How can a small protein hold on to a surface that mixes oily and charged groups? This site, on a nuclear transport factor 2 family protein from Nocardia, consists mostly of β-strands, where aromatic and aliphatic side chains lie among arginines and acids. A binder has to cover the nonpolar patches without leaving polar groups buried and unpaired.

Target: MTIDDIVYVWICARLDADGGPVVDLFQSDPWEGDDGDGIVGRTIESWWESLSFDGITPAEPGALVDITAVDDLLRVCGYQRLNDWITRTGRSGQTVHSADGQIRIEDIR

Starting binder, 69 residues: GEIDAVEFKDIAEVAIRKARQLKAQGNKEEVKRIVKRFLDFVETAVDIGLIKIEPDDYELLEEIKRLAQ

All structures and outcomes here are computer predictions, and none comes from a binding experiment. Each round makes replacements in the baseline, the best binder so far, and is compared with it.

Round 1. What do D10->I in the binder's first helix and R37->V and D47->Y in its second do together?

Result: Predicted binding is weaker, and the starting design remains the baseline. Binder D10 only grazes target I44, but R37 forms a salt bridge with target D24, hydrogen-bonds to S50 and lies against V22 and W47. Binder D47 pairs with target R91. Losing these charged partners may be costly, though the variant cannot be placed reliably and no replacement is tested alone.

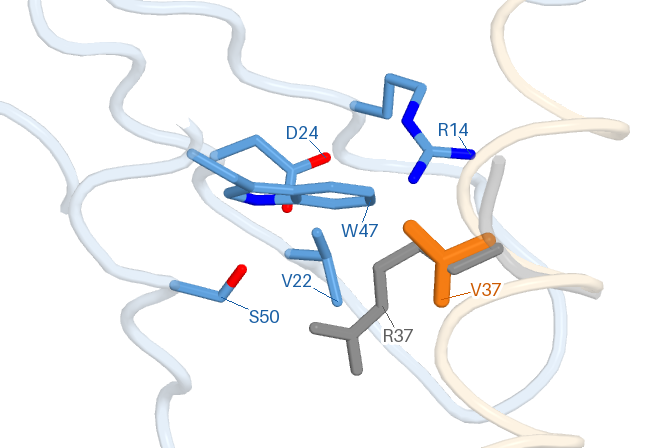
Binder R37->V, overlaid on the earlier pose, near target R14, V22, D24, W47 and S50, with the old side chain gray, the new one orange and target residues blue. Only one of the repeated predictions is pictured each time, with dashes for its possible hydrogen bonds; the text goes by what most predictions agree on, which may be fewer bonds.

Round 2. How does Y58->R, in the third helix, affect the binder?

Result: Predicted binding is essentially unchanged, and the baseline stays. Neither tyrosine nor arginine touches the target consistently, which probably explains why the added charge matters so little.

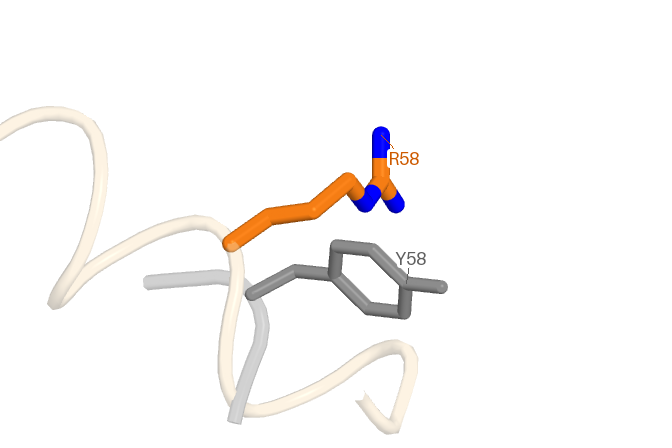
Binder Y58->R, with no target residue near enough to draw.

Round 3. What follows from I3->K and D4->E in the binder's strand, with E7->N in the next loop?

Result: Predicted binding is stronger, and all three replacements enter the baseline. Binder K3 keeps the isoleucine's contact with target V40 and adds a hydrogen bond from its own backbone to target R42. The longer E4 still meets target I86, trades the salt bridge with R88 for close packing, and hydrogen-bonds to S98. Position 7 has no lasting contact in either form. The strand may be better seated, but the credit cannot be divided.

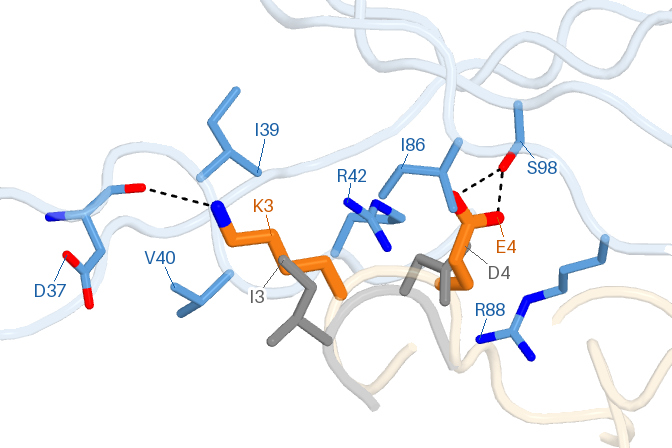
Binder I3->K and D4->E near target V40, R42, I86, R88 and S98.

Round 4. What happens with V6->I in the strand and D47->F in the second helix?

Result: The variant has weaker predicted binding and is set aside. In the baseline, binder V6 rests against target W10 and I44, while D47 touches target G90 and hydrogen-bonds to S92. Isoleucine adds bulk and phenylalanine cannot make that bond. Either could matter, but the new complex is too uncertain to tell.

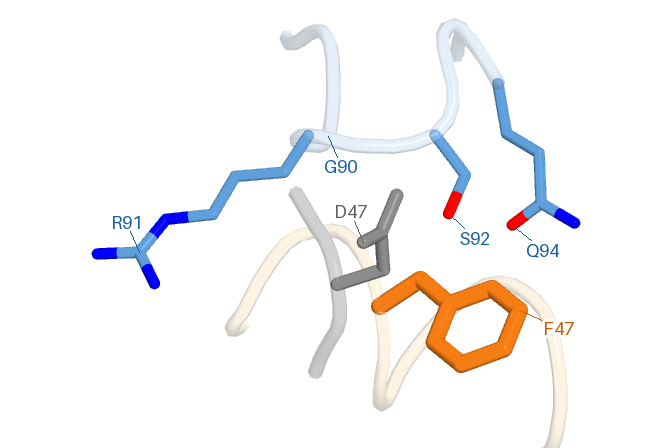
Binder D47->F beside target G90, R91, S92 and Q94.

Round 5. What does A15->V do in the first helix?

Result: This replacement weakens predicted binding, so alanine stays. Binder A15 sits against the ring of target W47. The variant has no dependable placement, but branched valine plausibly crowds this spot, and it also suits a helix less well than alanine.

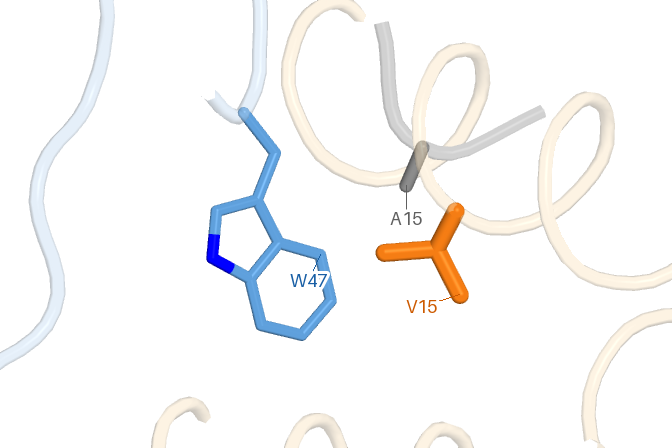
Binder A15->V next to target W47.

Round 6. How does the binder fare with K18->E in the first helix and R37->H and I48->H in the second?

Result: Binding is predicted to be weaker, and the baseline holds. Binder K18 just brushes target W47, R37 pairs with target D24, and I48 fits against target R88, T89, G90 and V96. The replacements reverse one charge, remove most of another and put a polar ring in place of a hydrocarbon. With no trustworthy model of the complex, their effects cannot be separated.

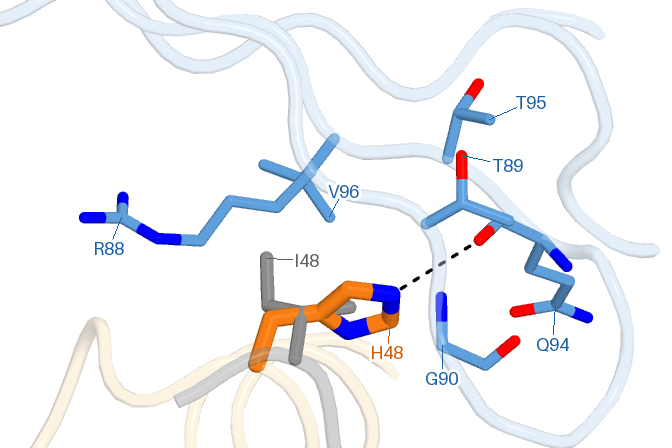
Binder I48->H near target R88, T89, G90, Q94 and V96.

Round 7. What comes of F38->W and F41->K in the second helix?

Result: Predicted binding becomes much weaker, and both phenylalanines are retained. Binder F38 contacts target W47, and F41 contacts target W10 and C12. The variant's position is unresolved, but a larger ring may not fit, and lysine would bring a charge into a nonpolar patch close to target R14.

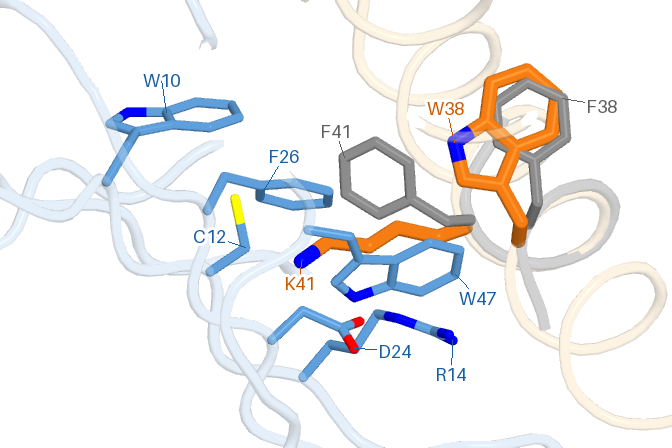
Binder F38->W and F41->K, overlaid on the earlier pose, near target W10, C12, R14, F26 and W47.

Round 8. What is the effect of the loop replacements E2->Y and L50->I?

Result: Predicted binding stays about level, and neither is adopted. Binder Y2 lies along target R88, which the glutamate scarcely reaches. Binder I50 meets target W10 and R88 just as leucine does, as might be expected of an isomer.

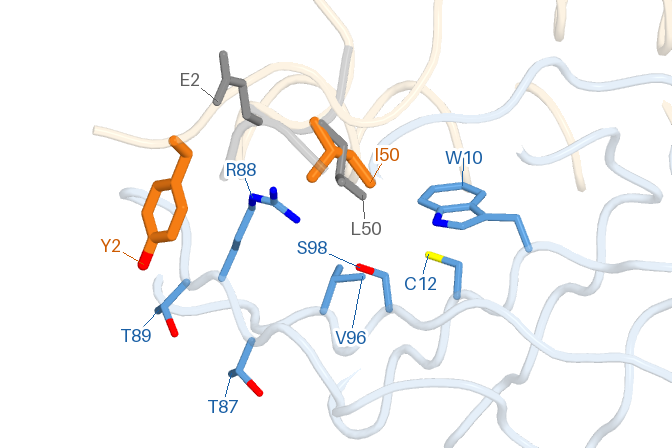
Binder E2->Y and L50->I near target W10, C12, R88 and V96.

Round 9. What about G49->E, in the loop after the second helix?

Result: There is no appreciable change in predicted binding, and glycine remains. Neither residue makes a persistent target contact, so the new acid appears to find no partner.

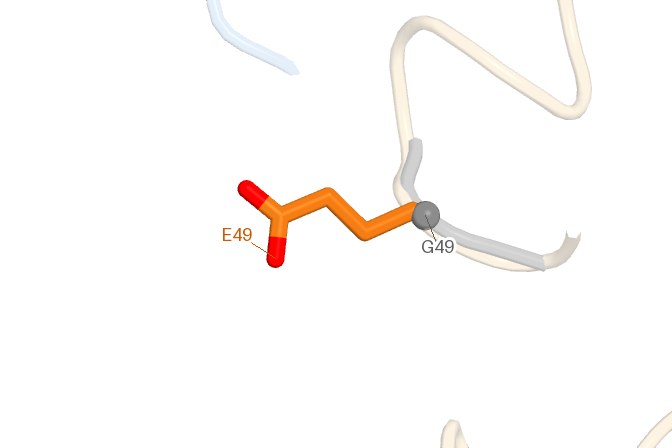
Binder G49->E, with no target residue within drawing range.

Round 10. What does D10->N do in the first helix?

Result: Predicted binding is much stronger, and N10 joins the baseline. Binder D10 only skims target T43 and I44, whereas N10 hydrogen-bonds to the backbone of target E45. Binder K3 and A5 also gain backbone-to-backbone bonds with target R42, as in a β-sheet, although some packing by binder V6, I11 and V14 is lost. Asparagine is about the size of aspartate, but it is neutral and can donate a hydrogen bond. That probably suits a backbone carbonyl on an acidic residue, letting the strands settle together.

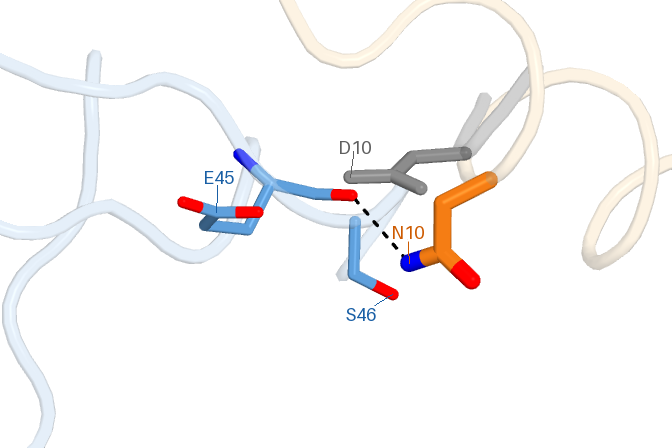
Binder D10->N beside target E45 and S46, with the old binder overlaid on the new pose.

Round 11. How do N10->Y and I11->V act together in that helix?

Result: The model gives much weaker predicted binding, so the baseline is kept. Binder Y10 leans on target E45 and S46 but lacks the bond to the E45 backbone. The shorter V11 keeps target F26 and loses S46. Binder K3 also loses its backbone pairing with target R42, and new packing elsewhere apparently does not compensate.

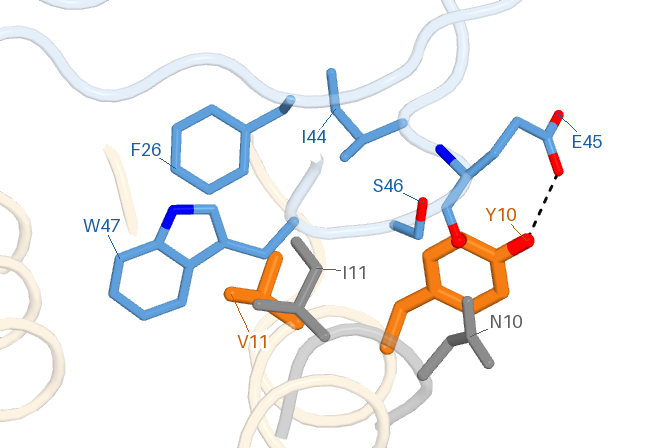
Binder N10->Y and I11->V near target F26, I44, E45, S46 and W47.

Round 12. What happens with V14->Q, also in the first helix?

Result: Predicted binding is much the same, and valine is kept. Binder V14 only lightly touches target S46 and W47, while Q14 presses against W47 and hydrogen-bonds to its backbone. However, binder A15 and I34 lose contact with that tryptophan, so gains and losses may cancel.

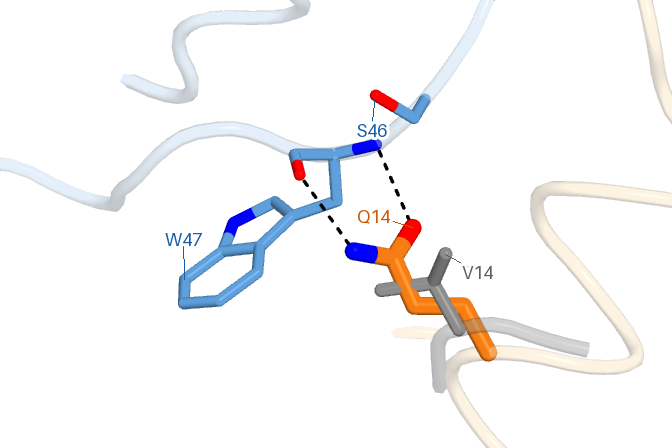
Binder V14->Q next to target S46 and W47.

Round 13. What follows from A5->N in the strand, I48->A in the second helix and L50->Y in the loop beyond?

Result: Weaker binding is predicted, and none is carried forward. Binder Y50 extends past leucine's partner, target W10, to hydrogen-bond with target S98 and the backbones of I86 and V96. Binder A48 still touches target V96. But N5 lacks the alanine's backbone pairing with target R42 and I44, and binder K3 loses its pairing too. The loosened strand may outweigh the tyrosine's new contacts.

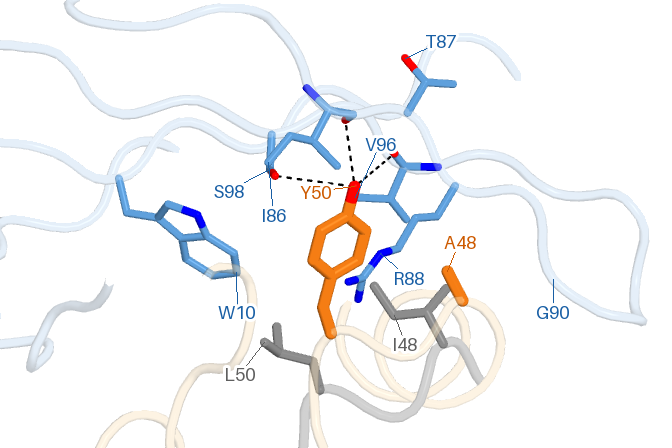
Binder I48->A and L50->Y near target W10, I86, R88, V96 and S98.

Round 14. What does K18->Q do in the first helix?

Result: Predicted binding is far weaker, and lysine stays. Binder K18 has only glancing contact with target W47 and W48, whereas Q18 meets S46 and W47 and hydrogen-bonds to the W47 backbone. Yet the binder shifts, losing the K3 backbone pairing and E4 salt bridge with target R42. A local gain seems to come at the strand's expense, though the contacts do not show why.

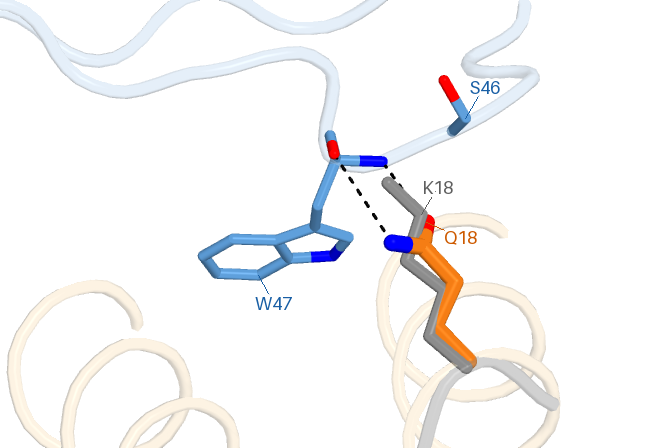
Binder K18->Q beside target S46 and W47, with the old binder overlaid on the new pose.

Round 15. How does the binder respond to N10->Q and I11->E in the first helix, with F38->W in the second?

Result: The combination makes predicted binding much weaker and is dropped. Binder Q10 has asparagine's amide on a longer arm, yet fails to hold the target E45 backbone. Binder E11 hydrogen-bonds to target S46 but leaves F26, and W38 loses the phenylalanine's contact with target W47. Binder N7 also loses its bonds to target I44 and E45. Any of these losses could contribute.

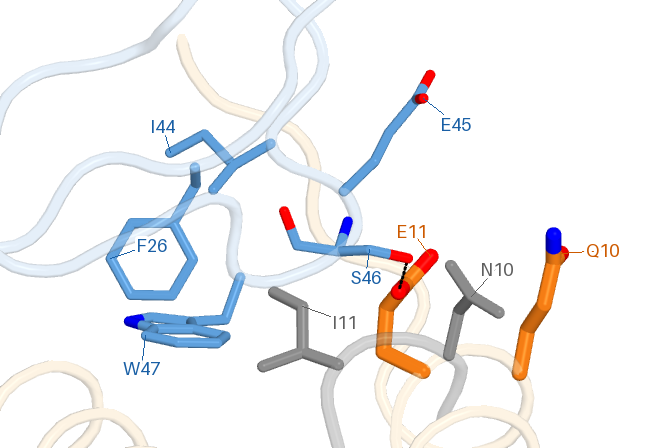
Binder N10->Q and I11->E near target F26, I44, E45, S46 and W47.

Round 16. What do K18->R in the first helix and T44->S in the second do together?

Result: Predicted binding is stronger, and both enter the baseline. Where lysine only brushes target W47 and W48, binder R18 hydrogen-bonds to the backbone of each. Binder S44 keeps threonine's bond to target Q94 while giving up contact with R14, and I48 gains contact with target R88. Arginine offers more donors and, unlike glutamine, keeps the positive charge. That may explain the gain, but serine's share is unknown.

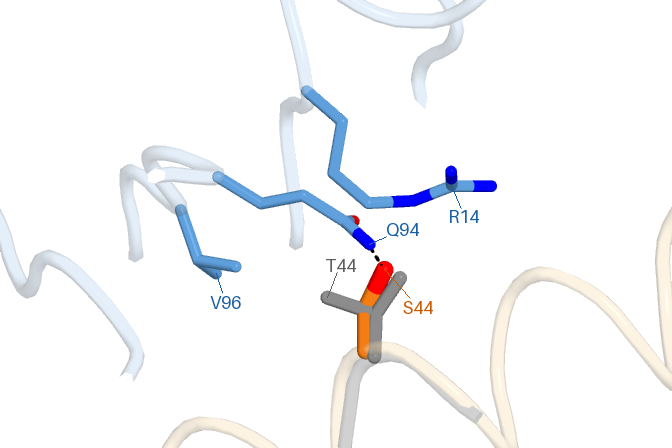
Binder T44->S near target R14, Q94 and V96.

The best design overall carries I3->K, D4->E, E7->N, D10->N, K18->R and T44->S. Its interface is modelled with confidence, and its predicted binding is much stronger than that of the start.

Final binder: GEKEAVNFKNIAEVAIRRARQLKAQGNKEEVKRIVKRFLDFVESAVDIGLIKIEPDDYELLEEIKRLAQ

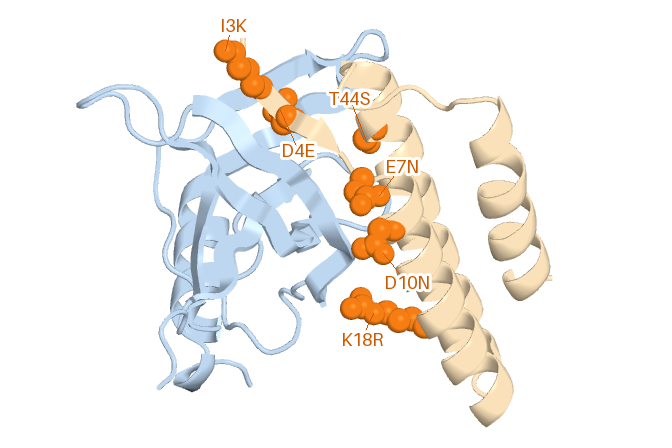
The final complex, with the target pale blue, the binder pale orange and the changed side chains as orange spheres.

For this target, the predictions favor a binder that pairs backbone to backbone with target R42 and I44, here through binder K3, A5 and N7. Binder E2 and E4 supply acids for target R42, and E4 also pairs with R88. The clearest preference is a short, neutral amide at binder position 10, facing the target E45 backbone. Arginine at binder position 18 and serine at 44 are favored as a pair, bonding to the target W47 and W48 backbone and to Q94.

The predictions also favor keeping the nonpolar cover. Binder V14, A15, I34 and F38 surround target W47, with position 15 best left small. Binder I11 and F41 cover target F26, while V6, I48 and L50 meet target I44, V96 and W10 respectively. Binder R37 provides a positive partner for target D24, and D47 provides hydrogen-bond acceptors for the target R91–S92 loop.

The changes to avoid are valine at binder position 15, glutamine at 18, and new contacts that cost the strand pairing. Tryptophan at 38, lysine at 41, larger residues at 10 and the loss of R37 or D47 also accompany weaker predicted binding, though only in combination with other replacements.